The target is a ricin B lectin domain-containing protein from Vibrio.

Target sequence: MKSKYLFSTTLGLLFIVPTANANMLRNDSALHNYTMTFELEPNTCVDIFGGMLAEPFYNGQNVGAWECNGQKNQRFNYIDGQLKASVNTVLDQHSSKDFCLDIKDAEDRLYSEVIMWKCHGGDNQKFKLRNNNAGKYYFQSKNGYCVNFSRSGAFLDTCNIPNDTNQAFTPRDVKKMIHVKYYNDGAYNFTPMIKNGSDIYYSKKHSISAFLSWDKWVSGDVTSLTIGGWPKTFVGRGLKTKTVEVKPGDKWLLESKGSAFNPWIELYKPY

Starting nanobody, numbered sequentially along the chain: DVQLQASGGGSVQAGGSLRLSCVASQNILSNSPMGWYRQVPGSQRERVALIKNDRPVYAGSVEGRFTISRDNAKNSIYLQMNNLKPEDSAVYYCRAWEYGGYWGQGTQVTVSS

Computed backbone of the complex, before any changes:
């Protein structure tokens, strides 16, 4: 196998990762047919800022780096040089809600802001999709600047792809991501935890109130996940987890159950 | 929350110099751009000078006359403005991308002919 990817030995299995061809991915149609998330680092993705209220999208909305969550504000299509925010409804095909990555005020120069704006196809919404030799991609403006997706917003930067993790990303097909859903059926709050070995995808940032649910999408490249969390009870808190083998596109449901005196979890594929 | 406060404005005759300061309420060490904008009443704010990792950029109208610098120990950025012209008269605002309050109160610069 001619592959630039490492074989994983963590699971005792030999996995052959497909060869990435840099020449086939430069500004080409390989990405045009997919809704993608753009992973800058493990569990860090390109995000249209607004949190749970990011939609509806609006002109001037900030974009940058955020924890990967797989939600609509992290989903993009690359079409005709434009990076479009992906709306997951047929009714919006020709909507004025189509929003594109945009160089603010059409000023293609160093440190110009990069934002979301209604798609119009002008040069300040056209980005060349480039590949580095390590299987990552980056966006380059017409004048040759690279988009930097910082945690405070995006901007045009000098290209520093080997050294700047905020400029290069791994595109992930949304259909191949692993969806983890939590439903708290217990009489207590439940704090999620999701990891793969030492790689933490989520821990202790949010408690799920009784009878509420919560969703997380994680990379489909892993073959194992540890899924669980902490029952927040007055008798003490013990981490409860289950480690499962996973495949691309899997859906998993964790249910937290029982009373504050006897909390427990179930983890299964809900079909 | 980080607040940015510009100071050092004032009145000066054409050809004169001023030095603007922008002090942050918290640490402003970052790899994001920061710097100065200006606004004349009735106009949009315009970019004057930005700096990231010691690499500045300037508006064409001020290049060669203005110098931006940063002092991380003092949580401050500076704009040295030399050879001032009447068209440089404006309210000057500082900005940092990683901190809230993009536009604090500005400082007035007035250049008389």
């Amino acid at each position: 196998m001619k592959s630039k990817y490492l074989f994983s030995t963590t699971l005792g299995l030999l996995f052959i990762v497909p060869t990435a061809n840099a020449n086939m991915l430069r500004n080409d149609s390989a990405l045009h047919n997919y809704t993608m998330t753009f992973e800058l680092e493990p569990n860090t993705c390109v995000d249209i800022f607004g949190g749970m209220l990011a939609e509806p999208f609006y002109n001037g909305q900030n974009v940058g780096a955020w924890e990967c969550n797989g939600q609509k504000n992290q989903r993009f299509n690359y079409i005709d040089g434009q990076l479009k925010a992906s709306v997951n409804t047929v009714l919006d095909q020709h909507s004025s809600k189509d929003f594109c990555l945009d160089i603010k005020d059409a000023e293609d120069r160093l440190y110009s802001e990069v934002i979301m704006w209604k798609c119009h196809g002008g040069d300040n919404q056209k980005f060349k999709l480039r590949n580095n030799n390590a299987g990552k991609y980056y966006f380059q403006s017409k004048n040759g600047y690279c988009v930097n997706f910082s945690r405070s917003g995006a901007f045009l930067d000098t290209c520093n792809i080997p050294n700047d993790t905020n400029q290069a990303f791994t595109p992930r097909d949304v259909k191949k991501m692993i969806h983890v859903k939590y439903y708290n059926d217990g009489a207590y709050n439940f704090t999620p935890m999701i990891k793969n070995g030492s790689d933490i995808y989520y821990s202790k940032k949010h408690s799920i109130s009784a009878f509420l649910s919560w969703d997380k999408w994680v990379s489909g490249d892993v073959t194992s996940l540890t899924i669980g969390g902490w029952p927040k009870t007055f008798v003490g808190r013990g981490l409860k987890t289950k480690t499962v083998e996973v495949k691309p596109g899997d859906k998993w449901l964790l249910e937290s159950k029982g009373s504050a005196f006897n909390p427990w979890i179930e983890l299964y594929k809900p079909y | 929350d980080v607040q940015l406060q510009a100071s050092g404005g004032g009145s000066v005759q054409a050809g004169g110099s001023l030095r603007l300061s922008c002090v942050a309420s918290q640490n402003i060490l970052s790899n994001s751009p920061m710097g100065w904008y200006r606004q004349v009443p009735g106009s949009q704010r315009e970019r004057v000078a930005l700096i990231k990792n010691d690499r500045p950029v300037y508006a064409g109208s001020v290049e060669g006359r203005f110098t931006i610098s940063r002092d991380n120990a003092k949580n401050s950025i500076y704009l040295q403005m030399n050879n001032l012209k009447p068209e440089d008269s404006a309210v000057y605002y500082c900005r940092a991308w990683e901190y809230g309050g993009y536009w604090g109160q500005g400082t007035q610069v007035t250049v008389s002919s």

Every structure and binding effect described here was predicted by computation, and none was measured in an experiment.

## Variant 1

P33K+K52G+Y102N was predicted to be deleterious relative to the starting design, which remained the current lead. The nanobody's Pro33, in CDR1, had rested against target Tyr111 and Phe155. Lys52, in CDR2, had lain along the same rings and formed a salt bridge with target Asp157, while Tyr102 in CDR3 had no consistent contact. The variant could not be placed reliably. Deleting the salt bridge and putting a charge beside the rings were both plausible costs.

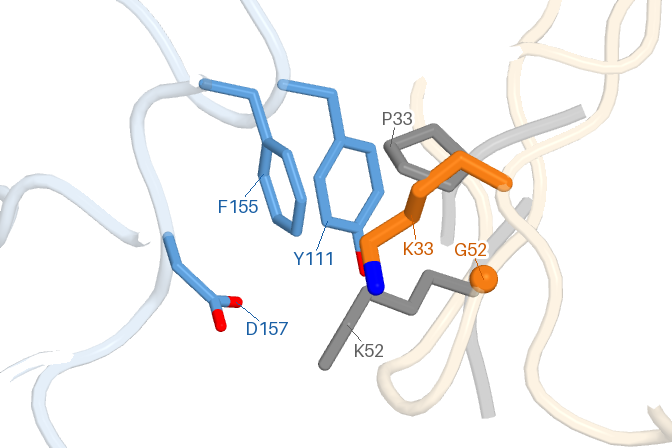
P33K and K52G near target Tyr111, Phe155 and Asp157, with the variant superposed on the earlier pose (old side chains gray, new ones orange, target residues blue). Dashes in these pictures mark polar contacts in a single prediction; only those that persist from model to model count as bonds in the text.

## Variant 2

R55K+R95E came out behind in the prediction and was dropped. Arg55 in CDR2 had leaned on target Leu110 and Thr158, with its backbone hydrogen-bonded to Tyr111. Arg95 in CDR3 had paired with target Glu113. No dependable binding mode emerged. Lysine kept the charge at 55, so I suspected the reversal at 95, which would set two carboxylates against each other.

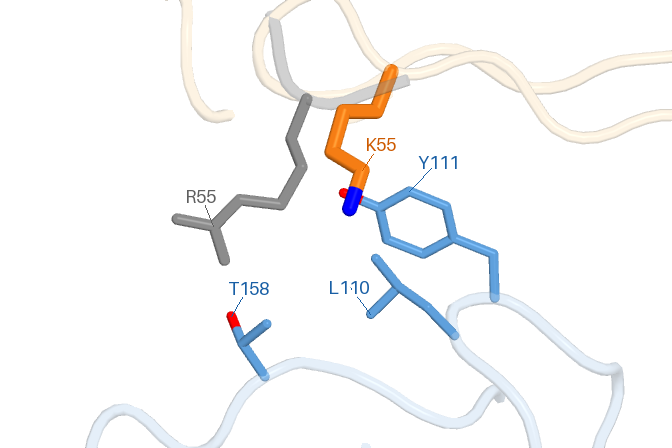
R55K with target Leu110, Tyr111 and Thr158.

## Variant 3

P33S+W97R+E98R underperformed in silico and was not kept. In CDR3, Trp97 had covered target Glu113, Gly153 and Phe155, while Glu98 only grazed Ser152. The variant's position was uncertain. Replacing both Pro33 and Trp97 with polar residues may have stripped too much nonpolar surface from around target Phe155.

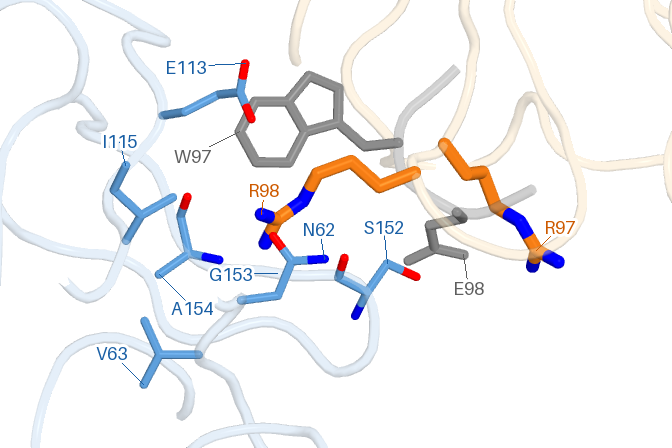
W97R and E98R, superposed on the earlier pose, near target Glu113, Ser152 and Gly153.

## Variant 4

N31D+R55Q+R95S was predicted to bind more weakly, leaving the starting design in the lead. Asn31 in CDR1 had only brushed target Phe155. Again there was no convincing pose. Like variant 2, this one gave up the salt bridge from Arg95 to target Glu113, but both also altered position 55, so the cause was not isolated.

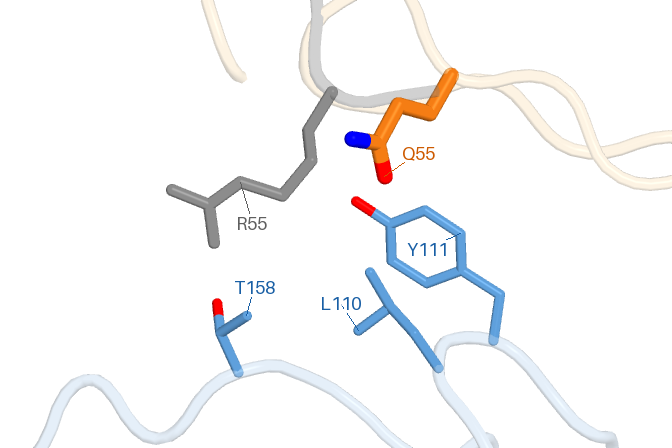
R55Q beside target Leu110, Tyr111 and Thr158.

## Variant 5

V57S was predicted to be beneficial and became the current lead. Val57 in CDR2 had sat against target Leu110 and Tyr111. Serine kept both contacts and added a hydrogen bond to the backbone of Leu110. A small hydroxyl probably suited this spot because it could satisfy a main-chain polar group in the target's loop, which valine's side chain cannot do.

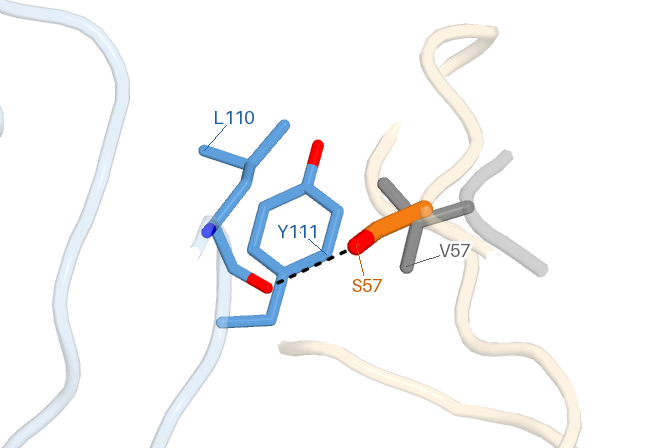
V57S against target Leu110 and Tyr111.

## Variant 6

K52R+Y99E fell far behind the current lead in the prediction and was discarded. Tyr99 in CDR3 had no regular partner on the target, whereas Lys52 ran past Tyr111 and Phe155 to reach Asp157. Arginine preserved the charge, yet the complex could not be modelled with confidence. Its broad guanidinium may have fitted poorly there, although Y99E could also have contributed.

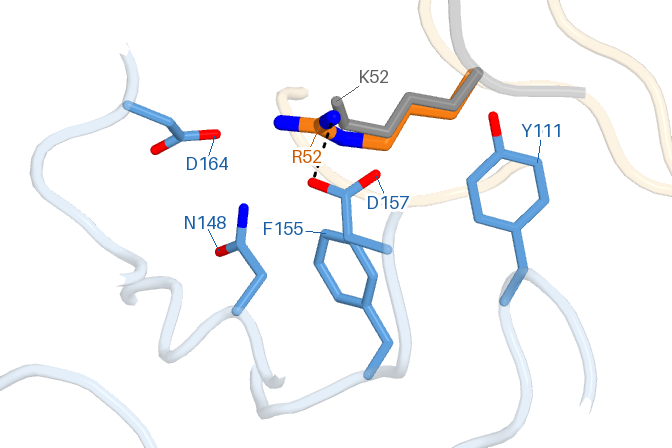
K52R among target Tyr111, Phe155, Asp157 and Asp164.

## Variant 7

P33L+K52H+Y58Q was predicted to be strongly deleterious and was set aside. Tyr58 in CDR2 had made only glancing contact with target Arg109, and leucine kept position 33 nonpolar. With no trustworthy pose to inspect, my suspicion fell on histidine, which is shorter than lysine and mostly uncharged, making it a poor partner for target Asp157.

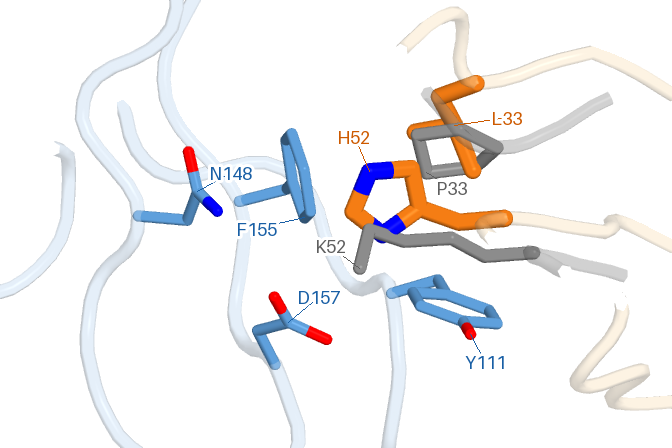
K52H and P33L near target Tyr111, Phe155 and Asp157.

## Variant 8

Y99E alone underperformed the current lead in silico, so it was not adopted. Where tyrosine had made no lasting contact, glutamate just reached target Ser152. The contacts did not explain the loss. It was milder than in variant 6, suggesting that K52R had carried a cost of its own.

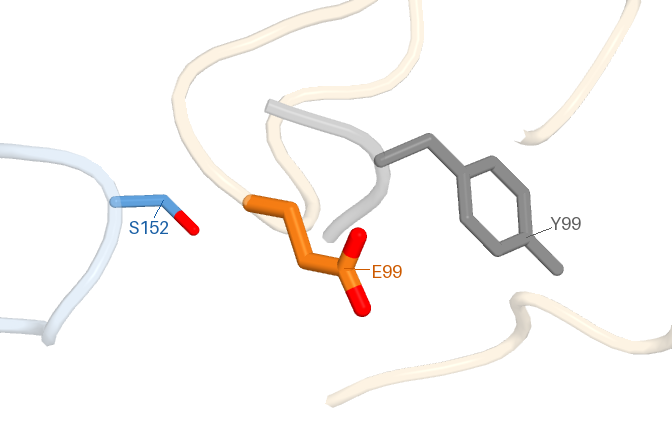
Y99E near target Ser152, with the old binder superposed on the new pose.

## Variant 9

P33L+R55V+Y99E was predicted to bind more tightly, and all three changes passed into the current lead. Leu33 took over proline's contacts with target Tyr111 and Phe155. Val55 lost arginine's contacts with Leu110 and Thr158 but kept the main-chain hydrogen bond to Tyr111, so the long side chain was evidently dispensable. Glu99 only skimmed target Ser152.

Elsewhere, the backbone of the nanobody's Tyr58 gained a hydrogen bond to target Arg109, and those of Gly100 and Gly101 gained bonds to Ser152, while Trp97 lost contact with Glu113. The loops may have settled differently as a group. No single change could take the credit, particularly as Y99E alone had been unfavorable.

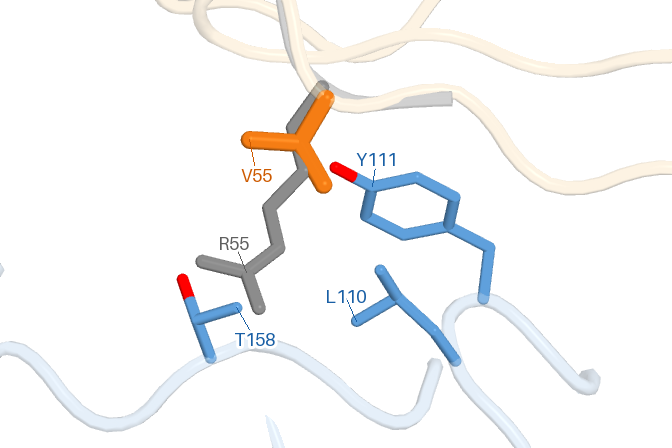
R55V alongside target Leu110, Tyr111 and Thr158.

## Variant 10

I51V+Y58F was predicted to be neutral, and the current lead stood. Position 51 in CDR2 made only marginal contact with target Tyr111 as either residue. Phe58 retained the hydrogen bond to target Arg109, which came from the nanobody's backbone and so had no need of tyrosine's hydroxyl.

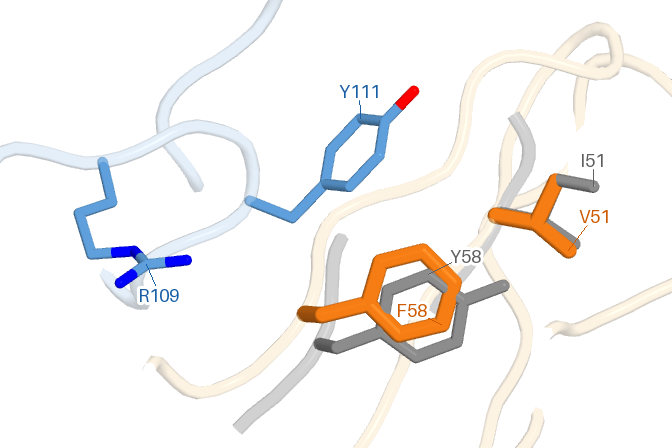
Y58F and I51V with target Arg109 and Tyr111.

## Variant 11

K52Y+Y58T+G100D came out far behind in the prediction and was rejected. In the current lead, Lys52 formed salt bridges with both Asp157 and Asp164 of the target, and Tyr58 and Gly100 bonded through their backbones. The variant found no well-defined position. Tyrosine could not replace lysine's charge, a likely cost, though the other changes may also have disturbed the main chain.

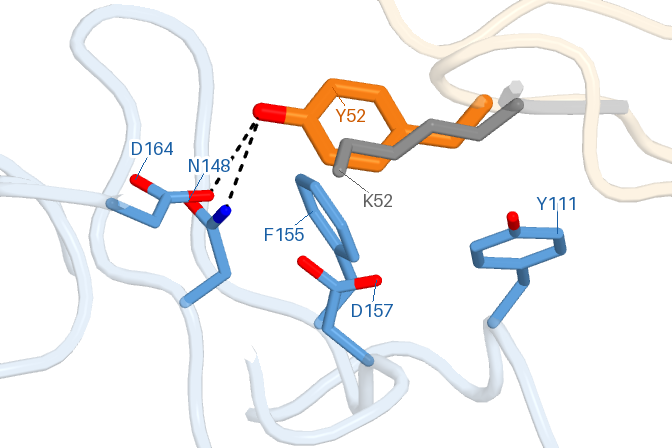
K52Y among target Tyr111, Phe155, Asp157 and Asp164.

## Variant 12

N53R made no appreciable difference in the prediction and was not carried forward. Asn53 in CDR2 had no persistent contact, and arginine merely brushed target Asn160. Despite being next to Lys52, the added charge found no salt bridge.

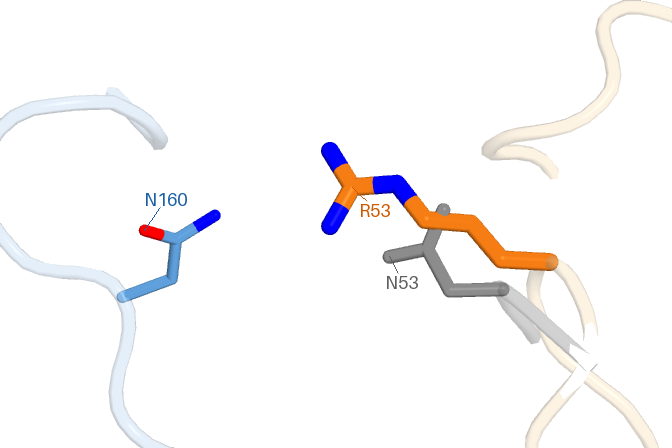
N53R near target Asn160.

## Variant 13

G100A+G101N outperformed the current lead in silico and replaced it. Both CDR3 glycines had hydrogen-bonded to target Ser152 through their backbones. Ala100 kept only a light touch, and the nanobody's Trp97 also lost a backbone bond to that serine. Asn101, however, settled against Ser152 and hydrogen-bonded to its main chain. That side-chain contact may have outweighed the losses, and replacing two glycines may have stiffened the loop, but the changes were not tested separately.

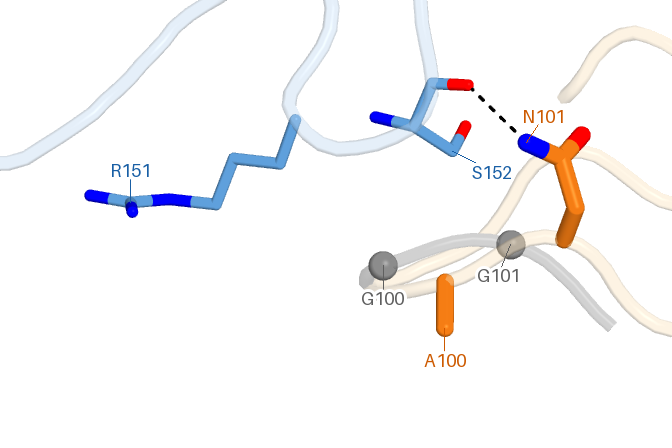
G101N and G100A beside target Arg151 and Ser152.

## Variant 14

L33R+E98T was predicted to bind much more weakly, so the current lead was retained. Leu33 had nestled against target Tyr111 and Phe155, and the backbone of Glu98 had bonded to Ser152. No credible pose remained. As with lysine in variant 1, a charge at 33 probably suited this aromatic patch poorly, although branched threonine could also have distorted CDR3.

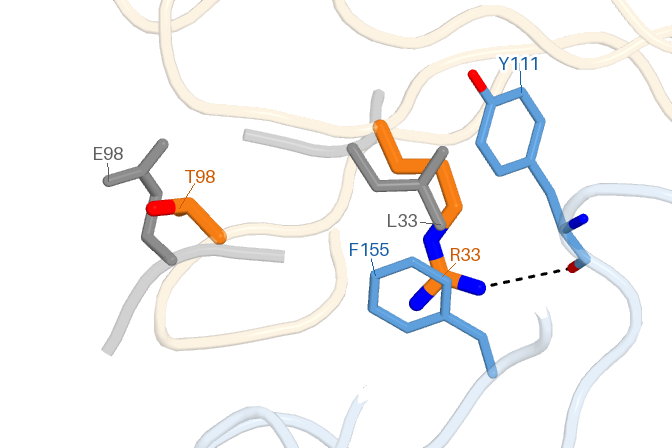
L33R and E98T, with target Tyr111 and Phe155.

## Variant 15

N53R, tried on the updated lead, was again predicted to be neutral and was left out. Arginine once more made only a fleeting contact with target Asn160 where asparagine had held none, consistent with a position at the rim of the interface.

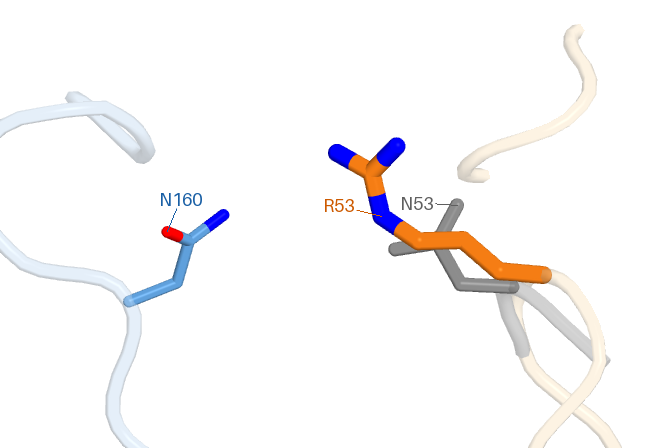
N53R with target Asn160.

## What the predictions favor

The best design was variant 13, carrying P33L+R55V+V57S+Y99E+G100A+G101N. It came out far ahead of the starting nanobody in the prediction, though its modelled interface was only moderately confident.

Final sequence: DVQLQASGGGSVQAGGSLRLSCVASQNILSNSLMGWYRQVPGSQRERVALIKNDVPSYAGSVEGRFTISRDNAKNSIYLQMNNLKPEDSAVYYCRAWEEANYWGQGTQVTVSS

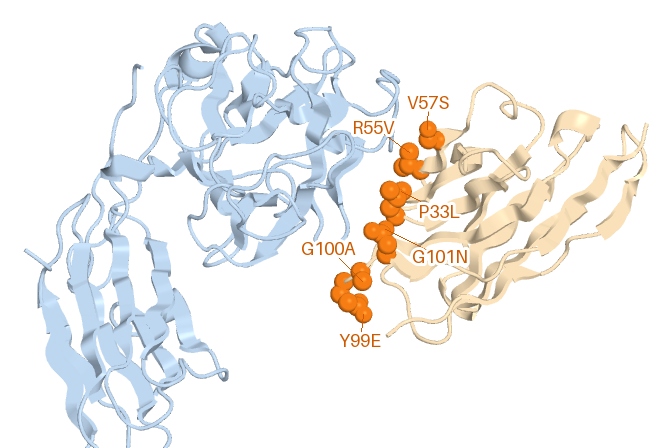
The whole final complex, with the target pale blue, the nanobody pale orange and side chains that differ from the start as orange spheres.

The predictions favor nonpolar side chains against the target's aromatic patch, with the nanobody's Leu33 meeting Tyr111 and Phe155, and Leu50 meeting Tyr111. They also favor lysine at 52, reaching past those rings to target Asp157 and Asp164, and arginine at 95, opposite target Glu113.

Around this core, the target's loops offer hydrogen bonds. A small hydroxyl at nanobody position 57 engages the backbone of Leu110, the only gain traced to a single change. Framework Arg47 bonds to target Leu110 and Ser112, despite the like charge of nearby Arg109. Positions 55 and 58 bond through their main chains and tolerated valine and phenylalanine, respectively. CDR3 gathers around target Ser152, using the bulk of Trp97, the backbone of Glu98 and a polar amide at 101. Trimming position 51 or adding charge at 53 offered no evident benefit.

The predictions argue against polar or charged residues at 33, replacing Lys52 even with arginine, and giving up Arg95 or Trp97, although each of these warnings rests on variants with several changes. Glutamate at 99 was unfavorable alone and is supported only in combination with Leu33 and Val55.